# Mutating a nanobody against a hemerythrin-like protein

The target is a hemerythrin-like domain-containing protein from Gammaproteobacteria incertae sedis.

Target sequence: MSALTDELKADHAWVLEKLEEVKRKGIVSEDAVETLMSIKNALIGHLQKEDAKLYPVLNKAAESDNRLKNNLKIFAKDMEQITADAIAFFDRYSTTTSDSAFAEDIGALFSRLKRRISTEEKMLYSEYDKVS

Starting nanobody, numbered sequentially: QVQLQESGGGLVQAGGSLRLSCAVSGSISVFAEMDWYRQAPGKQRELVASLTILGSINYADSVKGRFTITRDNAKNTVYLQMNSLKPEDTAVYYCHAERLLKGALGGDYDYWGQGTQVTVSS

Backbone model:
Amino acid sequence: MSALTDELKADHAWVLEKLEEVKRKGIVSEDAVETLMSIKNALIGHLQKEDAKLYPVLNKAAESDNRLKNNLKIFAKDMEQITADAIAFFDRYSTTTSDSAFAEDIGALFSRLKRRISTEEKMLYSEYDKVS
Amino acid sequence: QVQLQESGGGLVQAGGSLRLSCAVSGSISVFAEMDWYRQAPGKQRELVASLTILGSINYADSVKGRFTITRDNAKNTVYLQMNSLKPEDTAVYYCHAERLLKGALGGDYDYWGQGTQVTVSS
């Protein structure tokens, strides 16, 4: 509905599409590593956009809504943990490798991000669209 | 509670080298930026080097080409390699970190270490 949440959803679609691309290719070429690093950059920029543009609006709305306030705290803390795990993943695979753990690691990251994104778009972004 | 601990300071002759370390007691990946500052006696604290989570680096003009900031996310440590040291580099060096998520979480946004002394003799 809003321009901000449409932009944020487009970020999510791009990240998931590119993660799936690297999962199919494996981390055996410099092109795949470059794609993985571009995903890292996009994810960090996306989080900073949410922190700067989404959360201030929702936190103001939450001043009179304790349920929203509690949900926002949980969502933000979860996002910090996911971000730390994602950065660890990107740094581990910042060069080409035949590491047998890669397929499992990227699969786990993809599944975790997909679940977070689904909840975020259904709950958090819909709340933003209501108050903006 | 995240803590920053500097090490690697000491006494060194002019022209020498030192490597400072800043160990983080938690995950370094929660910080958008990590920096080195220094404070010489009677002077204000000044930025020496900065490194963002995206890899952007800045140096003070006085150290450019001589100092290198790096990060090891697996060790949760930031380094400052200091080469071609001059007596003017004598100061207490401080590690500083700025949190990635500021608006969403509340609480403290930045953290300081206690500092490590670097003394460059002529």

Every structure and binding verdict here comes from computation, not experiment.

## Design 1: L105P

Does L105P in CDR3 make the nanobody a weaker binder?

Result: Yes, it is predicted to be weaker. Leucine rests against target A76 and E80, whereas proline only grazes target N59. Neighboring A104 also loses its backbone hydrogen bond to target D51. The starting design remains the incumbent.

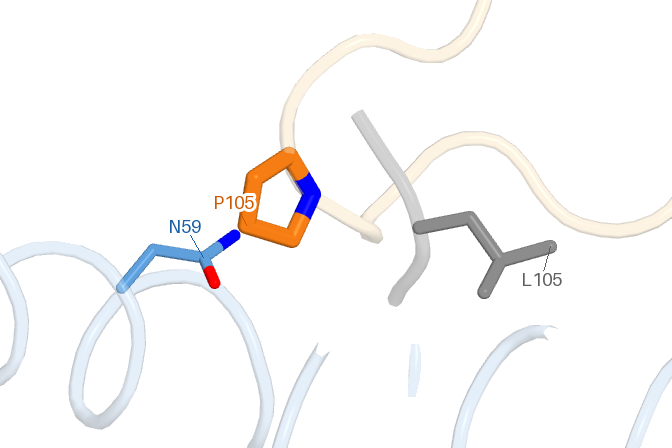
L105P near target N59, with the old binder overlaid on the new pose: old side chain gray, new orange, target residues blue. The close-ups each come from a single predicted structure, whose polar contacts are dashed; the text goes by what most predictions agree on, which may be fewer bonds.

## Design 2: S27G+A32L+L101I+A104Q

If these mutations were the only difference from the incumbent, would binding stay the same?

Result: No, predicted binding drops sharply. CDR1 residues S27 and A32 are peripheral, but CDR3's L101 nestles against target D51, M79 and E80, and A104 against Y55. The variant has no reliable pose, so the cause is unclear.

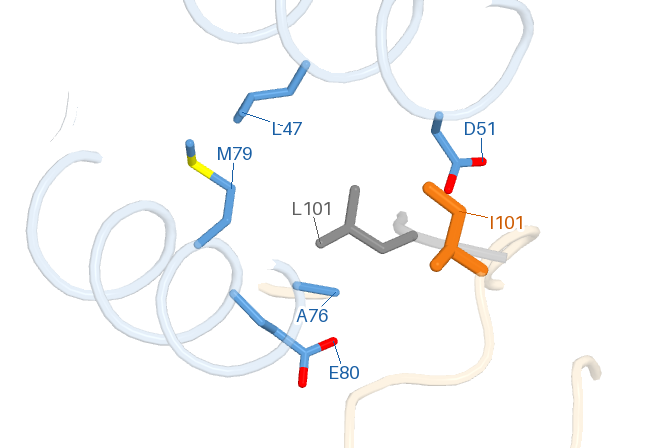
L101I overlaid on the earlier pose, near target D51, M79 and E80.

## Design 3: K102N+A104V

What happens to binding with K102N+A104V?

Result: It is expected to get much weaker. Both original residues hydrogen-bond to target D51 through their backbones. Branched valine might distort that stretch, but no dependable structure emerges to check.

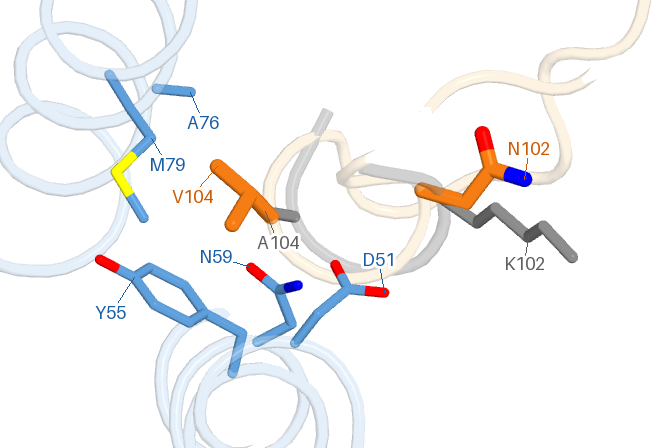
K102N+A104V near target D51, Y55 and N59.

## Design 4: S29F

Would an S29F variant beat the incumbent?

Result: Probably not; it is predicted to fall short. In CDR1, serine sits against target A84 and I87, while phenylalanine finds no stable contact. Framework N73 also loses its hydrogen bond to target D91. The ring may be too bulky here.

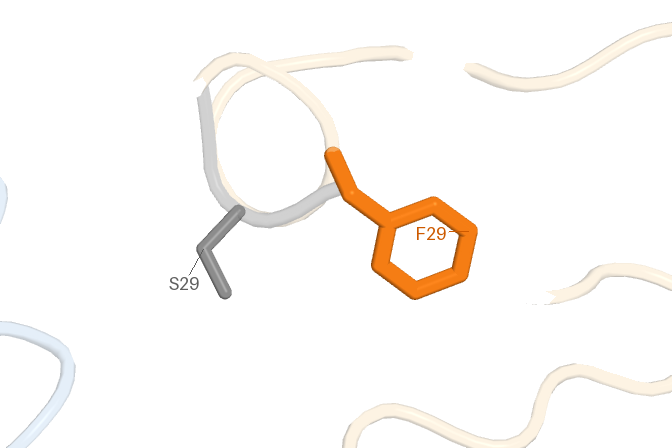
S29F, with the old binder overlaid on the new pose and no target residue close enough to draw.

## Design 5: S29T+I53V

Does S29T+I53V weaken binding?

Result: No, predicted binding is stronger. T29 keeps serine's contacts, reaches target A88 and hydrogen-bonds to the backbone of A84. In CDR2, the smaller V53 still touches target I44 and I87, and its backbone now bonds to K40. Either mutation could be responsible, and both enter the new incumbent.

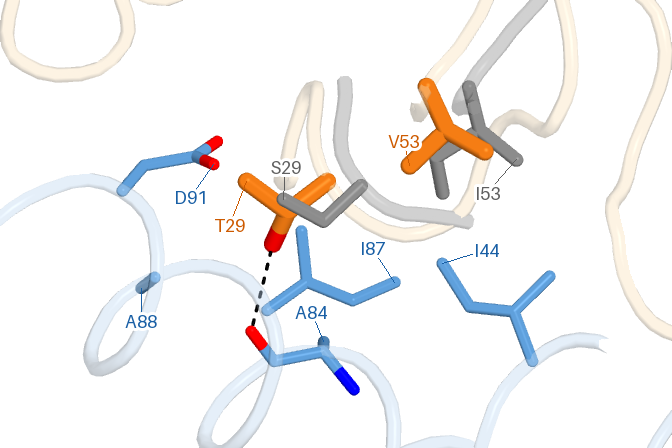
S29T+I53V with target I44, A84, I87 and A88.

## Design 6: L54N+L105N

With L54N+L105N alone, would binding stay the same?

Result: No, modelled binding falls steeply. L54 in CDR2 covers target N41 and I44, while L105 covers A76 and E80. Polar asparagines plausibly replace them poorly, though no convincing pose is found.

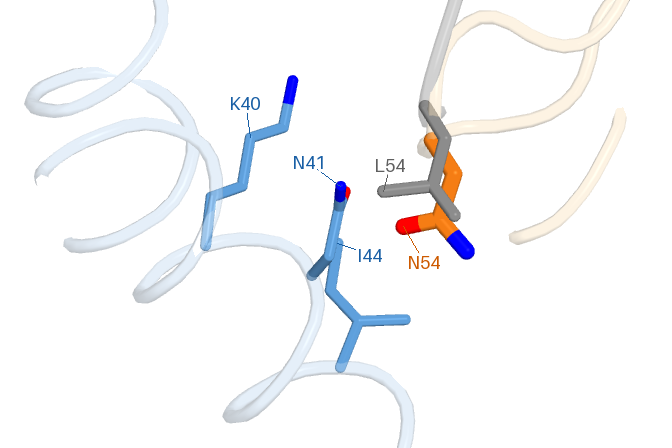
L54N near target K40, N41 and I44.

## Design 7: T29F

What happens if we go with T29F?

Result: Predicted binding gets far weaker. Threonine's hydrogen bond and its fit against target A84, I87 and A88 vanish, as does V53's bond to target K40. Phenylalanine again fails to settle, suggesting a site for small residues.

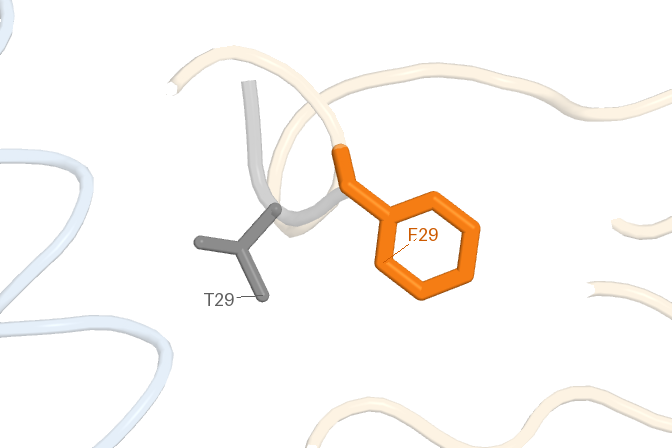
T29F, with the old binder overlaid on the new pose and no target residue within drawing range.

## Design 8: L54T+L101H+A104K+L105N

If built, would this variant outdo the incumbent?

Result: Probably not; it is expected to trail badly. Polar or charged groups replace nonpolar side chains facing target I44, M79, Y55 and A76. Lost hydrophobic burial is a reasonable guess, but the placement is too uncertain to tell.

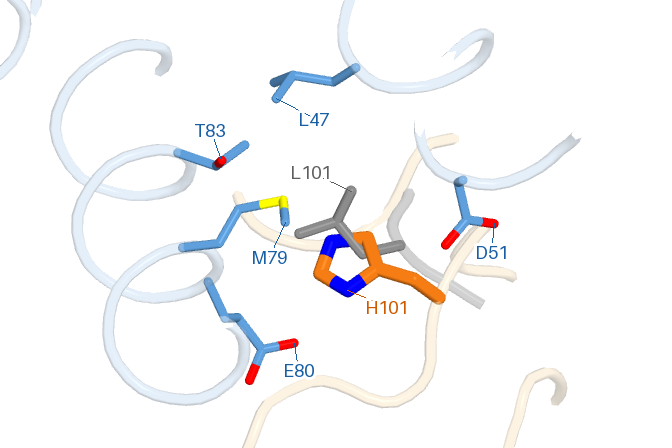
L101H overlaid on the earlier pose, near target L47, D51 and M79.

## Design 9: G103R

Does G103R make a weaker binder?

Result: No, a much stronger one in the prediction. Glycine offers only backbone hydrogen bonds, to target D51 and N59. Arginine keeps the N59 bond, forms salt bridges with E50 and D51, bonds to L47's backbone and lies along Y55 and A76.

Its long, positive side chain seems to suit this acidic patch, despite nearby target R116 and A104's lost contacts. G103R joins the incumbent.

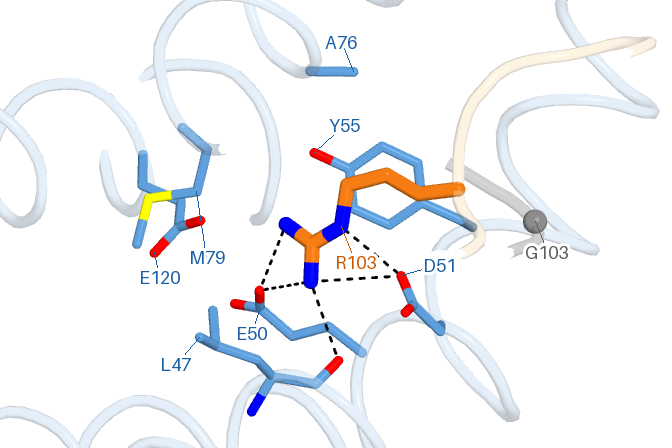
G103R with target L47, E50, D51 and Y55.

## Design 10: S27K+T29F+V30H+L101K

Would binding hold steady with these mutations?

Result: No, it is predicted to decline greatly, with no trustworthy pose. The set reintroduces F29, replaces V30 beside target E80 and puts a charge where L101 meets target L47 and M79. Their effects cannot be separated.

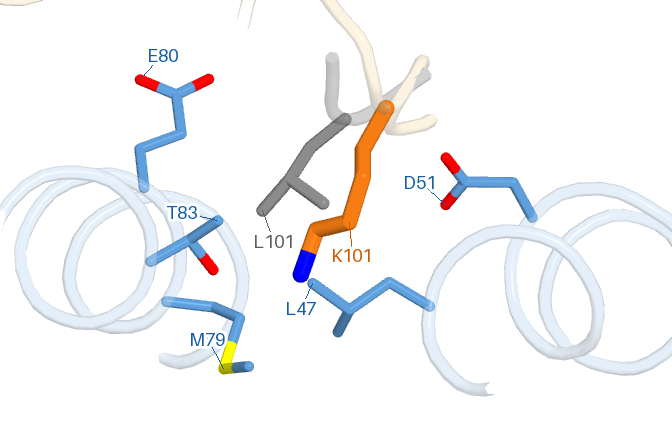
L101K near target L47, M79 and E80.

## Design 11: L54Q+R99Y+L101T+K102H

What do these mutations do to binding?

Result: Computed binding gets much weaker. In CDR3, Y99 trades a salt bridge with target E80 for a hydrogen bond, and the shorter T101 keeps L47 but loses M79 and E80. Q54 lets go of target N41, while H102 preserves the backbone bond to D51. The losses may add up.

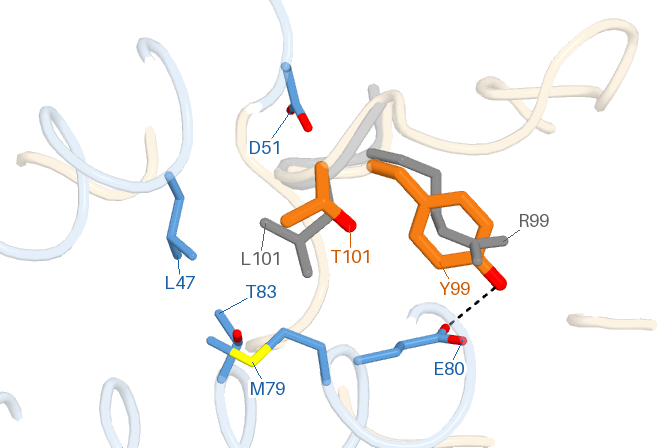
L101T+R99Y with target L47, M79 and E80.

## Design 12: A104L

Would an A104L variant beat the incumbent?

Result: Probably not; it is predicted to fall far short. Alanine has no steady contact in the incumbent, and leucine reaches target Y55, A76 and M79. However, R103 loses its bond to target L47, L100 leaves I44 and L101 leaves E80. In this position, leucine may crowd the arginine.

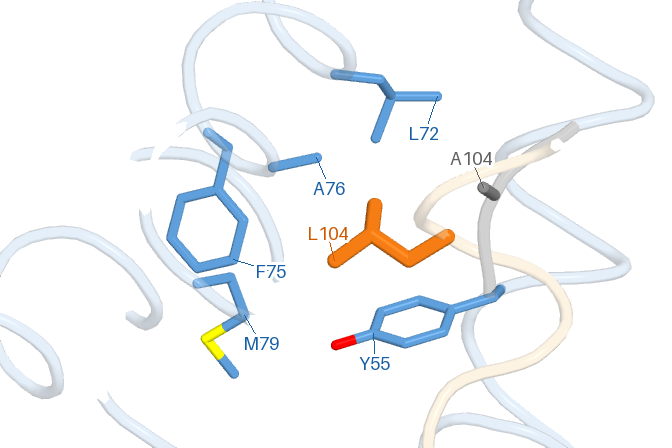
A104L with target Y55, A76 and M79.

## Design 13: R103Y

Does R103Y weaken binding?

Result: Yes, predicted binding is far weaker. Tyrosine makes backbone bonds to target D51 and N59 and touches A52 and P56, but cannot form the salt bridges to E50 and D51. Bulk apparently cannot substitute for charge.

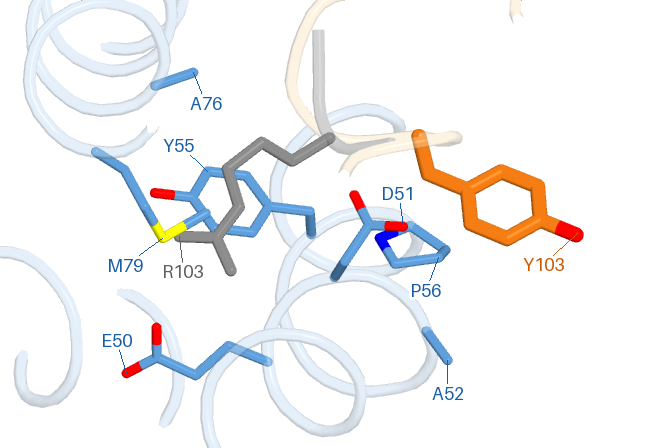
R103Y with target E50, D51, A52 and P56.

## Design 14: L54I+R99K+L100H+R103S

If only these changed, would binding stay the same?

Result: No, a large decrease is expected. K99 preserves the salt bridge to target E80, but I54 loses N41 and H100 moves from I44 to T83 and I87. S103 hydrogen-bonds to target D51 without arginine's salt bridges, a likely but unisolated cost.

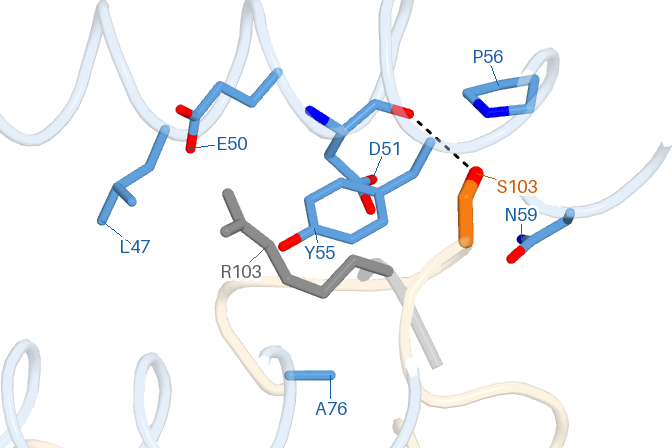
R103S with target E50, D51, P56 and N59.

## Design 15: S27G+R99T+L100V+L101W

What happens to binding with this combination?

Result: It weakens greatly in the model. W101 spreads across target L47, D51, M79, E80 and T83, but T99 drops the E80 salt bridge, V100 leaves I44 and G27 makes no lasting contact. The pose shifts, pulling T29 off target A84 and I87. Broader contact at one position does not appear to compensate.

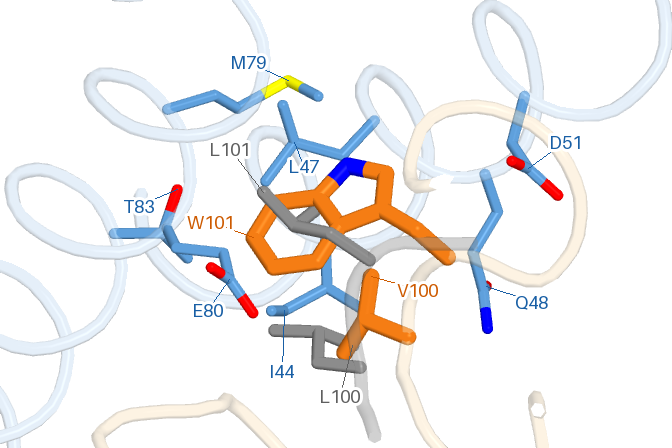
L101W+L100V with target I44, L47, M79 and T83.

## Design 16: S27P+R99K+A104L+L105P

If built, would this variant beat the incumbent?

Result: Most likely, yes; predicted binding improves. P27 stays peripheral, K99 retains the salt bridge to target E80, and P105 touches N59, as L105 does in the incumbent. L104 now lies against target L72, K73 and A76, leaving R103's contacts intact.

A104L and L105P each lose as single mutations, the latter before R103 arrives. Proline may steer L104 toward a roomier spot, though no variant isolates this. All four mutations are kept.

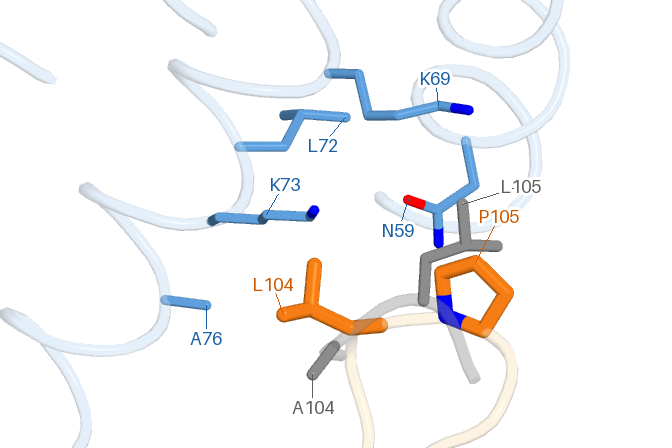
A104L+L105P with target N59, L72, K73 and A76.

## What this target wants

Design 16 is the overall best, with a confidently modelled interface and far better predicted binding than the start. It carries S27P+S29T+I53V+R99K+G103R+A104L+L105P.

Final sequence: QVQLQESGGGLVQAGGSLRLSCAVSGPITVFAEMDWYRQAPGKQRELVASLTVLGSINYADSVKGRFTITRDNAKNTVYLQMNSLKPEDTAVYYCHAEKLLKRLPGGDYDYWGQGTQVTVSS

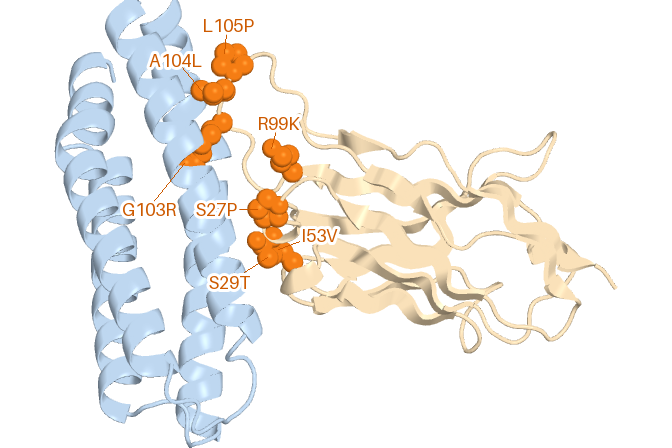
The final complex, target pale blue and binder pale orange, with side chains changed from the start as orange spheres.

Above all, the predictions favor arginine at binder position 103, pairing with target E50 and D51. They also favor a positive residue at 99 for target E80, and small threonine at 29 against A84, I87 and A88.

Aliphatic residues at binder positions 53, 54, 100 and 101 cover target I44, L47, M79 and I87, though the evidence comes from combined mutations. The binder's K102 backbone holds target D51, while framework R71 and N73 engage D91.

The predictions argue against phenylalanine at 29, replacing R103 with a neutral residue, and making the contacting leucines polar. Leucine at 104 is favored only in the combination that includes P105, so neighboring CDR3 mutations are best judged together.